The target is a putative Se/S carrier protein-like domain-containing protein from Clostridium.

Target sequence: MYKNEQSQCLLVFASRNQAVFLFNKLIKKGYKVKLISTPCSISAGCTQSIKFMENDIQAIMAEAKNSNMIIKGIYQITKNGAKYSYIKII

Starting binder sequence: RRLLRFFNFENLNEDNLRRSMRRIFEEAREDGRWSYNDVMEAFFDAYDKIEDDRNKDKFIDALLEVQDEFDDAFFDEEEEEELQ

Structure prediction before any mutation:
């Protein structure tokens, strides 16, 4: 079996304030998440995204909905050697 | 517990803020017992006590800038961080 470790995803927001708000909530609930700057291939703006493990996607989507966040999309992170690709899955 | 030293980030002095954040990331990296989540939870406990929106923004700006300085040697247990 060629393994990928559990895939990582990016949750992309309409604004930085939304990303920061939800990140704070997720950290305090014990989710394994990282706050990062949104890759330029996804957005040309200075926005932030939340990186998380795909297994948590349903729980994280529920938290975003409960907080009335405006989600621009969820991207799957794929690594091919030294290169990262971002594939929109929601 | 021993993250109590993080709680004093309501200080408005930007240079002091970044210096304190760098020190905390350095200690976490050297100690090896603090995960990224542990560090961020402590920072956001301090963040929650900030009343002024501009200071909240300054806090986040400083945090992201300092986090980028430590990205390559970060203590995330399962995460590979490459500068691709």

Every structure and outcome here is computed, with no affinity measured.

Step 1. How does E78->L + Q84->N change binding? Neither E78, in the binder's helix 3, nor its terminal Q84 has a steady target contact.

Prediction: It leaves binding about as is, so the starting design remains the parent, the best design so far. L78 rests against target K32 and V33 without evident benefit, and N84 stays free.

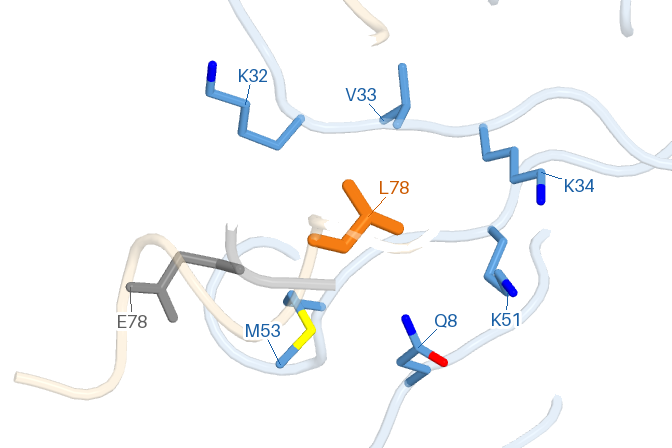
E78->L near target K32, V33 and K34, with the old binder overlaid on the new pose: old side chain gray, new one orange, target residues blue. Here and below, any dashes link polar atoms that lie close in one sampled model; only those that persist from model to model count as bonds in the text.

Step 2. Does D15->R + F44->M hurt or help? Binder D15, in helix 1, is off the interface, while F44, in helix 2, lies against target V20, F23 and N24.

Prediction: Neither, and the parent stays. R15 makes no lasting contact, and M44 keeps target F23 and N24 but lets go of V20. Gains along binder helix 3 may offset losses at binder Y36 and N37.

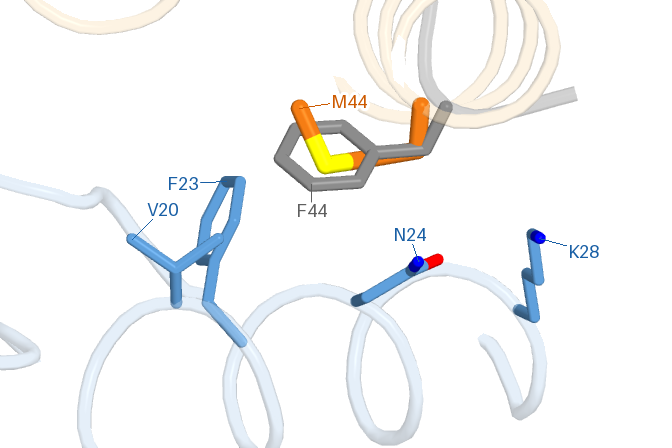
F44->M beside target V20, F23, N24 and K28.

Step 3. May I ask whether Y36->W + E79->D is good or bad news? Binder Y36, in helix 2, touches target F23 and K34 and hydrogen-bonds to the L35 backbone. Binder E79 has no steady partner.

Prediction: Good news for binding, and this becomes the parent. W36 stays against target K34 and bonds to the V33 backbone, while D79 grazes target Y2. In the shifted pose, binder D57 gains a salt bridge to target R16, and binder L64 reaches target I36. The indole may suit this strand edge, though neither replacement is tested alone.

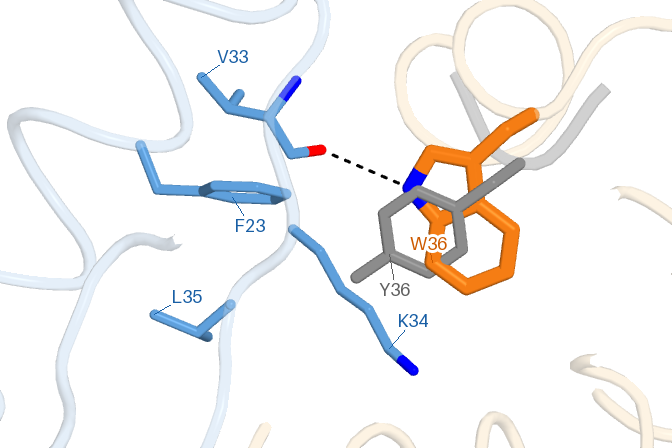
Y36->W among target F23, V33, K34 and L35.

Step 4. What's the verdict on L64->I + D71->E, both in binder helix 3? L64 nestles against target L35, I36 and Q48, and D71 forms a salt bridge with target K34.

Prediction: Unfavourable, with much weaker binding, so both are dropped. The pose moves, and E71 keeps the bridge, but I64 touches only target L35. Isoleucine branches nearer the backbone than leucine and may fit this spot poorly.

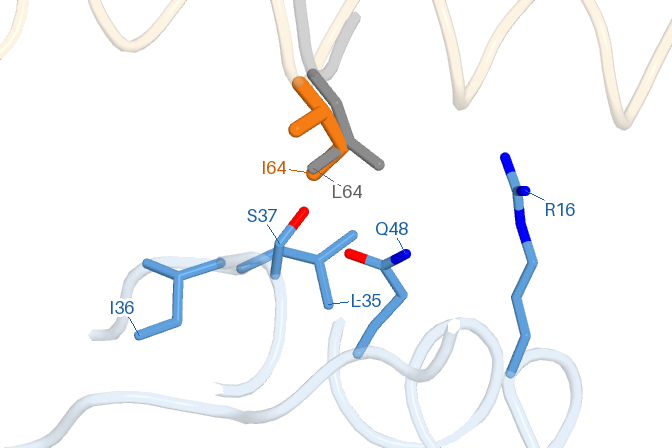
L64->I with target R16, L35, I36, S37 and Q48.

Step 5. What impact does D48->E + E81->P have on binding strength? Binder D48, in helix 2, hydrogen-bonds to target N24 and pairs with K28. Binder E81 only brushes target Y84.

Prediction: Strength is essentially unaffected, and the parent stays. E48 preserves both interactions, suggesting that either acid can serve here. P81 has no steady contact.

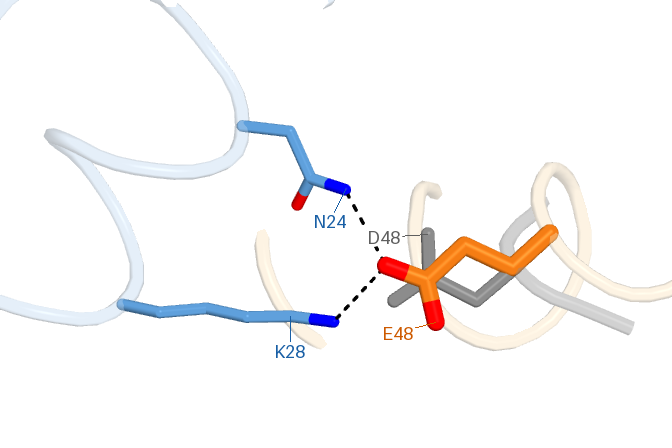
D48->E facing target N24 and K28.

Step 6. Where does E81->D + E82->K + L83->N belong: stronger binder, weaker binder or no change? These binder tail residues skim target Y84, Q8 and M1, respectively.

Prediction: No real change, so none is kept. The new residues make no lasting contact, and the old ones probably contributed little. The pose adjusts, and binder D68 gains a salt bridge to target K34.

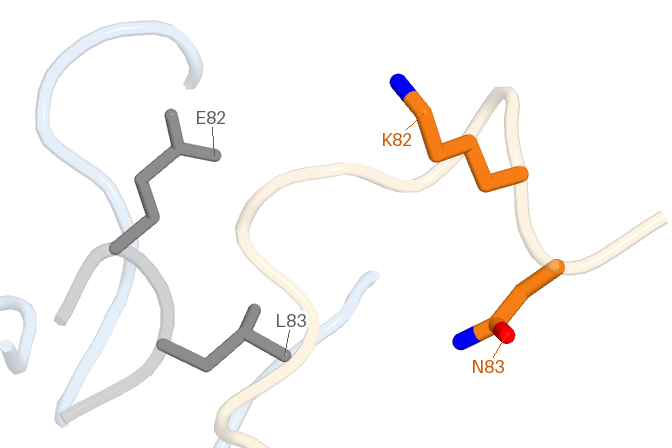
E82->K + L83->N, with the old binder overlaid on the new pose and no target residue near enough to draw.

Step 7. How does S35->N + L63->M alter binding? Neither the binder's loop residue S35 nor L63, in helix 3, steadily touches the target.

Prediction: It leaves binding much the same, and the parent stands. N35 stays free. M63 reaches target L35, but binder L64 slips off target I36 as the pose moves, perhaps an even trade.

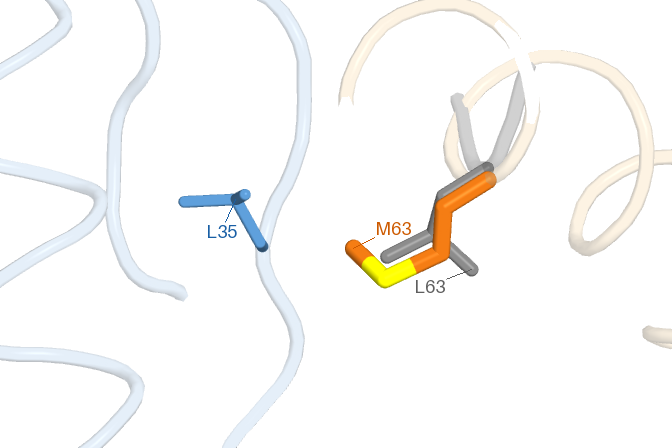
L63->M next to target L35.

Step 8. Does Y47->L + D61->R + L64->V help or hurt? Binder Y47, in helix 2, leans on target V20. In helix 3, D61 pairs with target R16, and L64 meets target L35, I36 and Q48.

Prediction: It hurts greatly and is discarded. No reliable pose emerges, so new contacts are unknown. R61 would put a positive charge near target R16, and the other replacements shrink hydrophobic side chains. Any of them could be responsible.

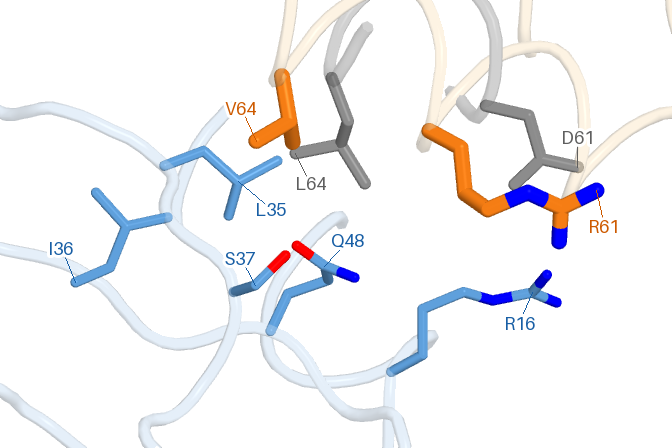
L64->V + D61->R with target R16, L35, I36, S37 and Q48.

Step 9. Would you mind saying whether E41->W + F44->Y + L83->Q is good or bad news? Binder E41, in helix 2, grazes target I27 and K28, F44 sits on target F23 and N24, and L83 brushes target M1.

Prediction: Very bad news for binding, so the parent stays. The binder cannot be placed with confidence. A bulky tryptophan or tyrosine's added hydroxyl might crowd the target helix, but no contacts are available to tell.

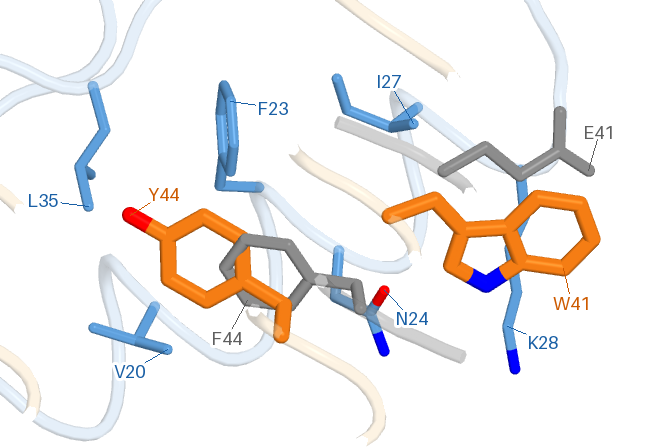
F44->Y + E41->W with target V20, F23, N24, I27, K28 and L35.

Step 10. What's the verdict on D57->P + L64->V + E78->K? Binder D57, in helix 3, holds target R16 by a salt bridge and a backbone hydrogen bond. L64 touches target L35, I36 and Q48, while E78 is free.

Prediction: Unfavourable, with far weaker binding, and nothing is kept. P57 hardly reaches target R16, V64 loses target Q48, and K78 stays free. In the altered pose, binder D45 loses its bridge to target K28, and binder D48 its bond to target N24. Proline's lack of charge and valine's shorter reach may both matter.

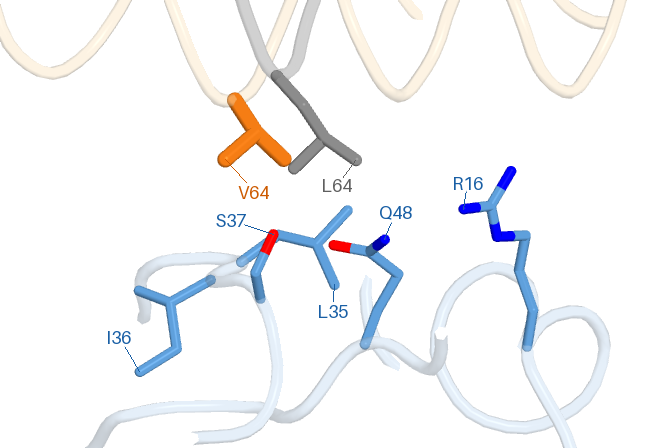
L64->V amid target R16, L35, I36, S37 and Q48.

Step 11. What is the impact of N37->V + F44->V, both in binder helix 2? N37 hydrogen-bonds to the backbone of target Y31, and F44 covers target F23 and N24.

Prediction: Binding strength decreases sharply, so the parent stays. The pose shifts, V37 trades the hydrogen bond for contact with target I27, and V44 touches target V20, F23 and N24. Valine probably buries less surface than phenylalanine, and it also favors helices less.

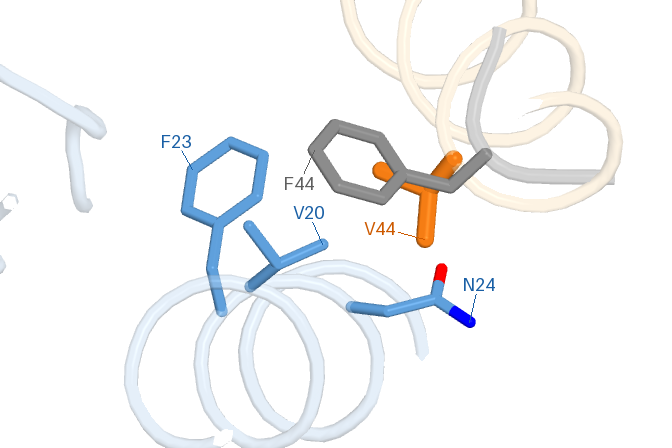
F44->V by target V20, F23 and N24, with the old binder overlaid on the new pose.

Step 12. Which bin fits Y47->P + D68->Q: stronger, weaker or unchanged? Binder Y47 rests on target V20, and D68, in helix 3, lightly touches target K34.

Prediction: A much weaker binder, which is set aside. No dependable pose is found. Proline likely disrupts binder helix 2, and glutamine removes a negative charge near target K34.

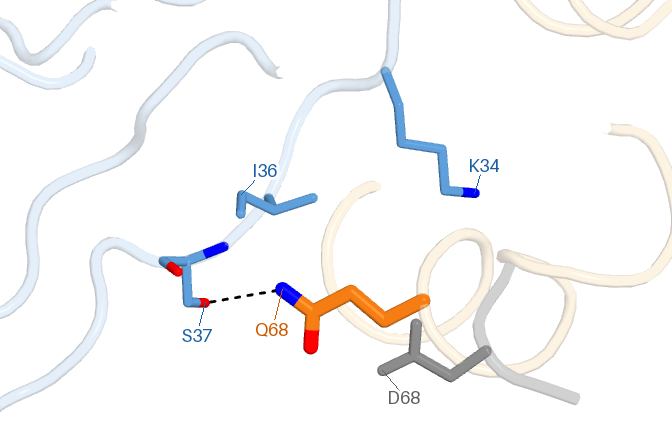
D68->Q near target K34, I36 and S37.

Step 13. How does E30->D + E81->L + L83->N change binding? Binder E30, in helix 1, has no steady target contact, while E81 and L83 skim target Y84 and M1.

Prediction: It boosts binding, and this becomes the parent. None of the new residues steadily touches the target, but the pose shifts, bringing binder I60 onto target L35 and binder D68 into a salt bridge with target K34. That bridge and L83->N also appear in step 6 without benefit, so the contacts do not fully explain the gain.

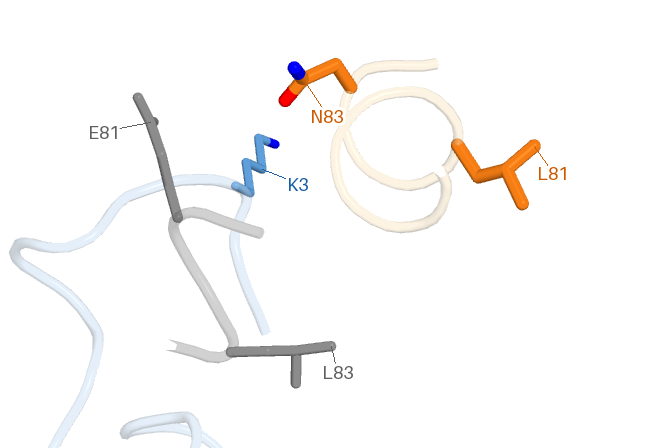
L83->N + E81->L with target K3, the old binder overlaid on the new pose.

Step 14. Does F44->M + Q67->T hurt or help? Binder F44 now meets target V20, F23 and N24. Binder Q67, in helix 3, lies against target K34 and hydrogen-bonds to the L35 backbone.

Prediction: It hurts, and neither is kept. M44 loses target V20, and T67 makes a backbone hydrogen bond with target K34 in place of the L35 bond. The pose moves, and binder D68 loses its bridge. Since F44->M is tolerated in step 2, threonine's short reach may be the larger problem, though the parent differs.

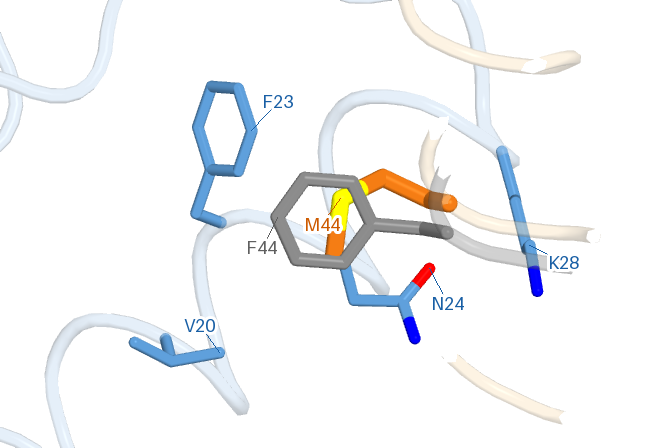
F44->M alongside target V20, F23, N24 and K28.

Step 15. May I ask what kind of news L64->V + D71->Y + E82->P brings? Binder L64 contacts target L35, I36 and Q48, D71 pairs with target K34, and E82 is free.

Prediction: Very bad news for binding, and the parent stays. V64 retains only target L35, and Y71 touches target K34 without a salt bridge. P82 meets target K51 and Y84, but the shifted pose costs binder W36 its hydrogen bond and binder D57 its bridge. The tail's new contacts apparently cannot offset these central losses.

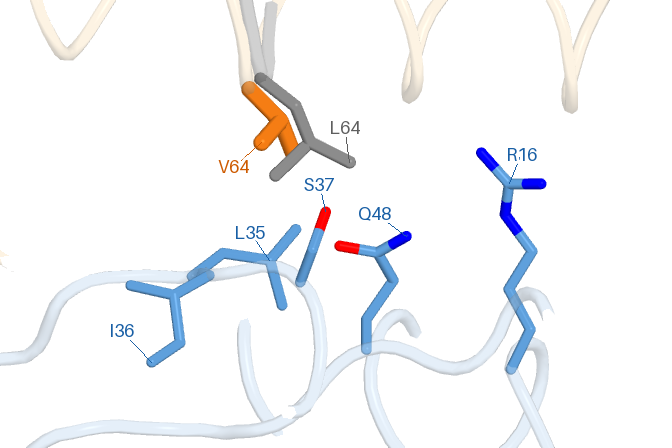
L64->V opposite target R16, L35, I36, S37 and Q48.

Step 16. What's the verdict on F44->M + L64->I? Binder F44 covers target V20, F23 and N24, and L64 covers target L35, I36 and Q48.

Prediction: Unfavourable, with weaker binding, so both are dropped. As the pose shifts, M44 loses target V20 and I64 loses target I36. Looser packing from both helices is a plausible cause.

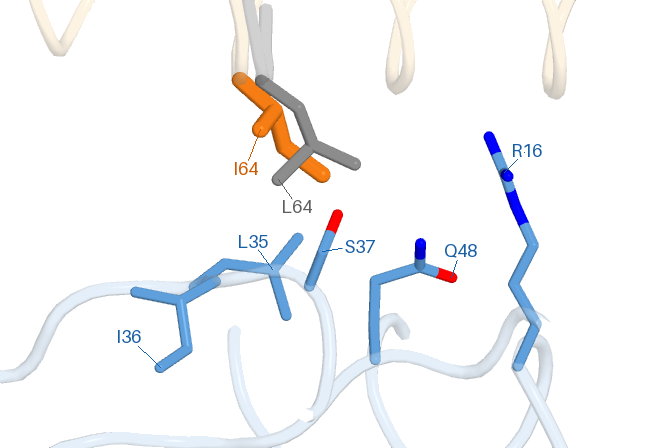
L64->I against target R16, L35, I36, S37 and Q48.

Step 17. What impact does E41->R + L63->M + L64->I have? Binder E41 now lies against target K28, L63 is free, and L64 touches target L35, I36 and Q48.

Prediction: Binding strength decreases, and the parent stays. R41 touches target K28 and bonds to its backbone, M63 reaches target L35, and I64 loses target I36. The pose moves and binder D45 loses its bridge to target K28, perhaps because R41 adds positive charge nearby. Isoleucine's shape is again a suspect.

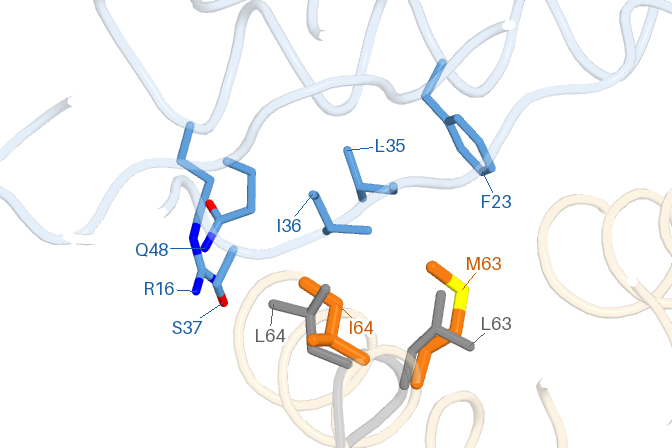
L64->I + L63->M with target R16, F23, L35, I36, S37 and Q48.

Which design is best overall?

Prediction: The one from step 13, which has a confidently modelled interface and improves on the start by carrying E30->D + Y36->W + E79->D + E81->L + L83->N.

Final binder sequence: RRLLRFFNFENLNEDNLRRSMRRIFEEARDDGRWSWNDVMEAFFDAYDKIEDDRNKDKFIDALLEVQDEFDDAFFDEEDELENQ

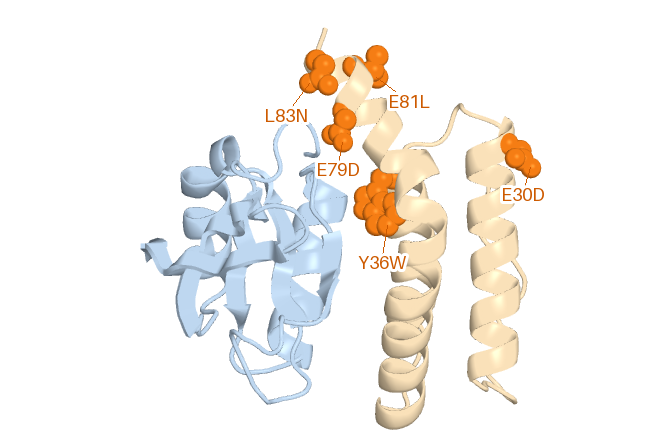
The final complex, with the target pale blue, the binder pale orange and side chains that differ from the start as orange spheres.

What does this target want from a binder?

The predictions favor a hydrophobic center supplied by binder helices 2 and 3: M40, F44, Y47 and I60 cover target V20, F23 and I27, while L64 meets the target strand at L35 and I36. Around it, they favor acids facing the target's positive charges: D45 and D48 toward K28, D57 and D61 toward R16, and D68 and D71 toward K34. Glutamate also serves at binder position 48. Binder W36, N37 and Q67 add hydrogen bonds to the target backbone.

The predictions disfavor isoleucine or valine at binder position 64, since every such design fares worse, though always with other replacements present. With the same caveat, they favor keeping F44, where methionine is at best neutral, and avoiding proline at 47 or 57, arginine at 41 or 61, and shorter side chains at 67. The binder's tail accepts varied residues, and extra contacts there bring no clear predicted gain.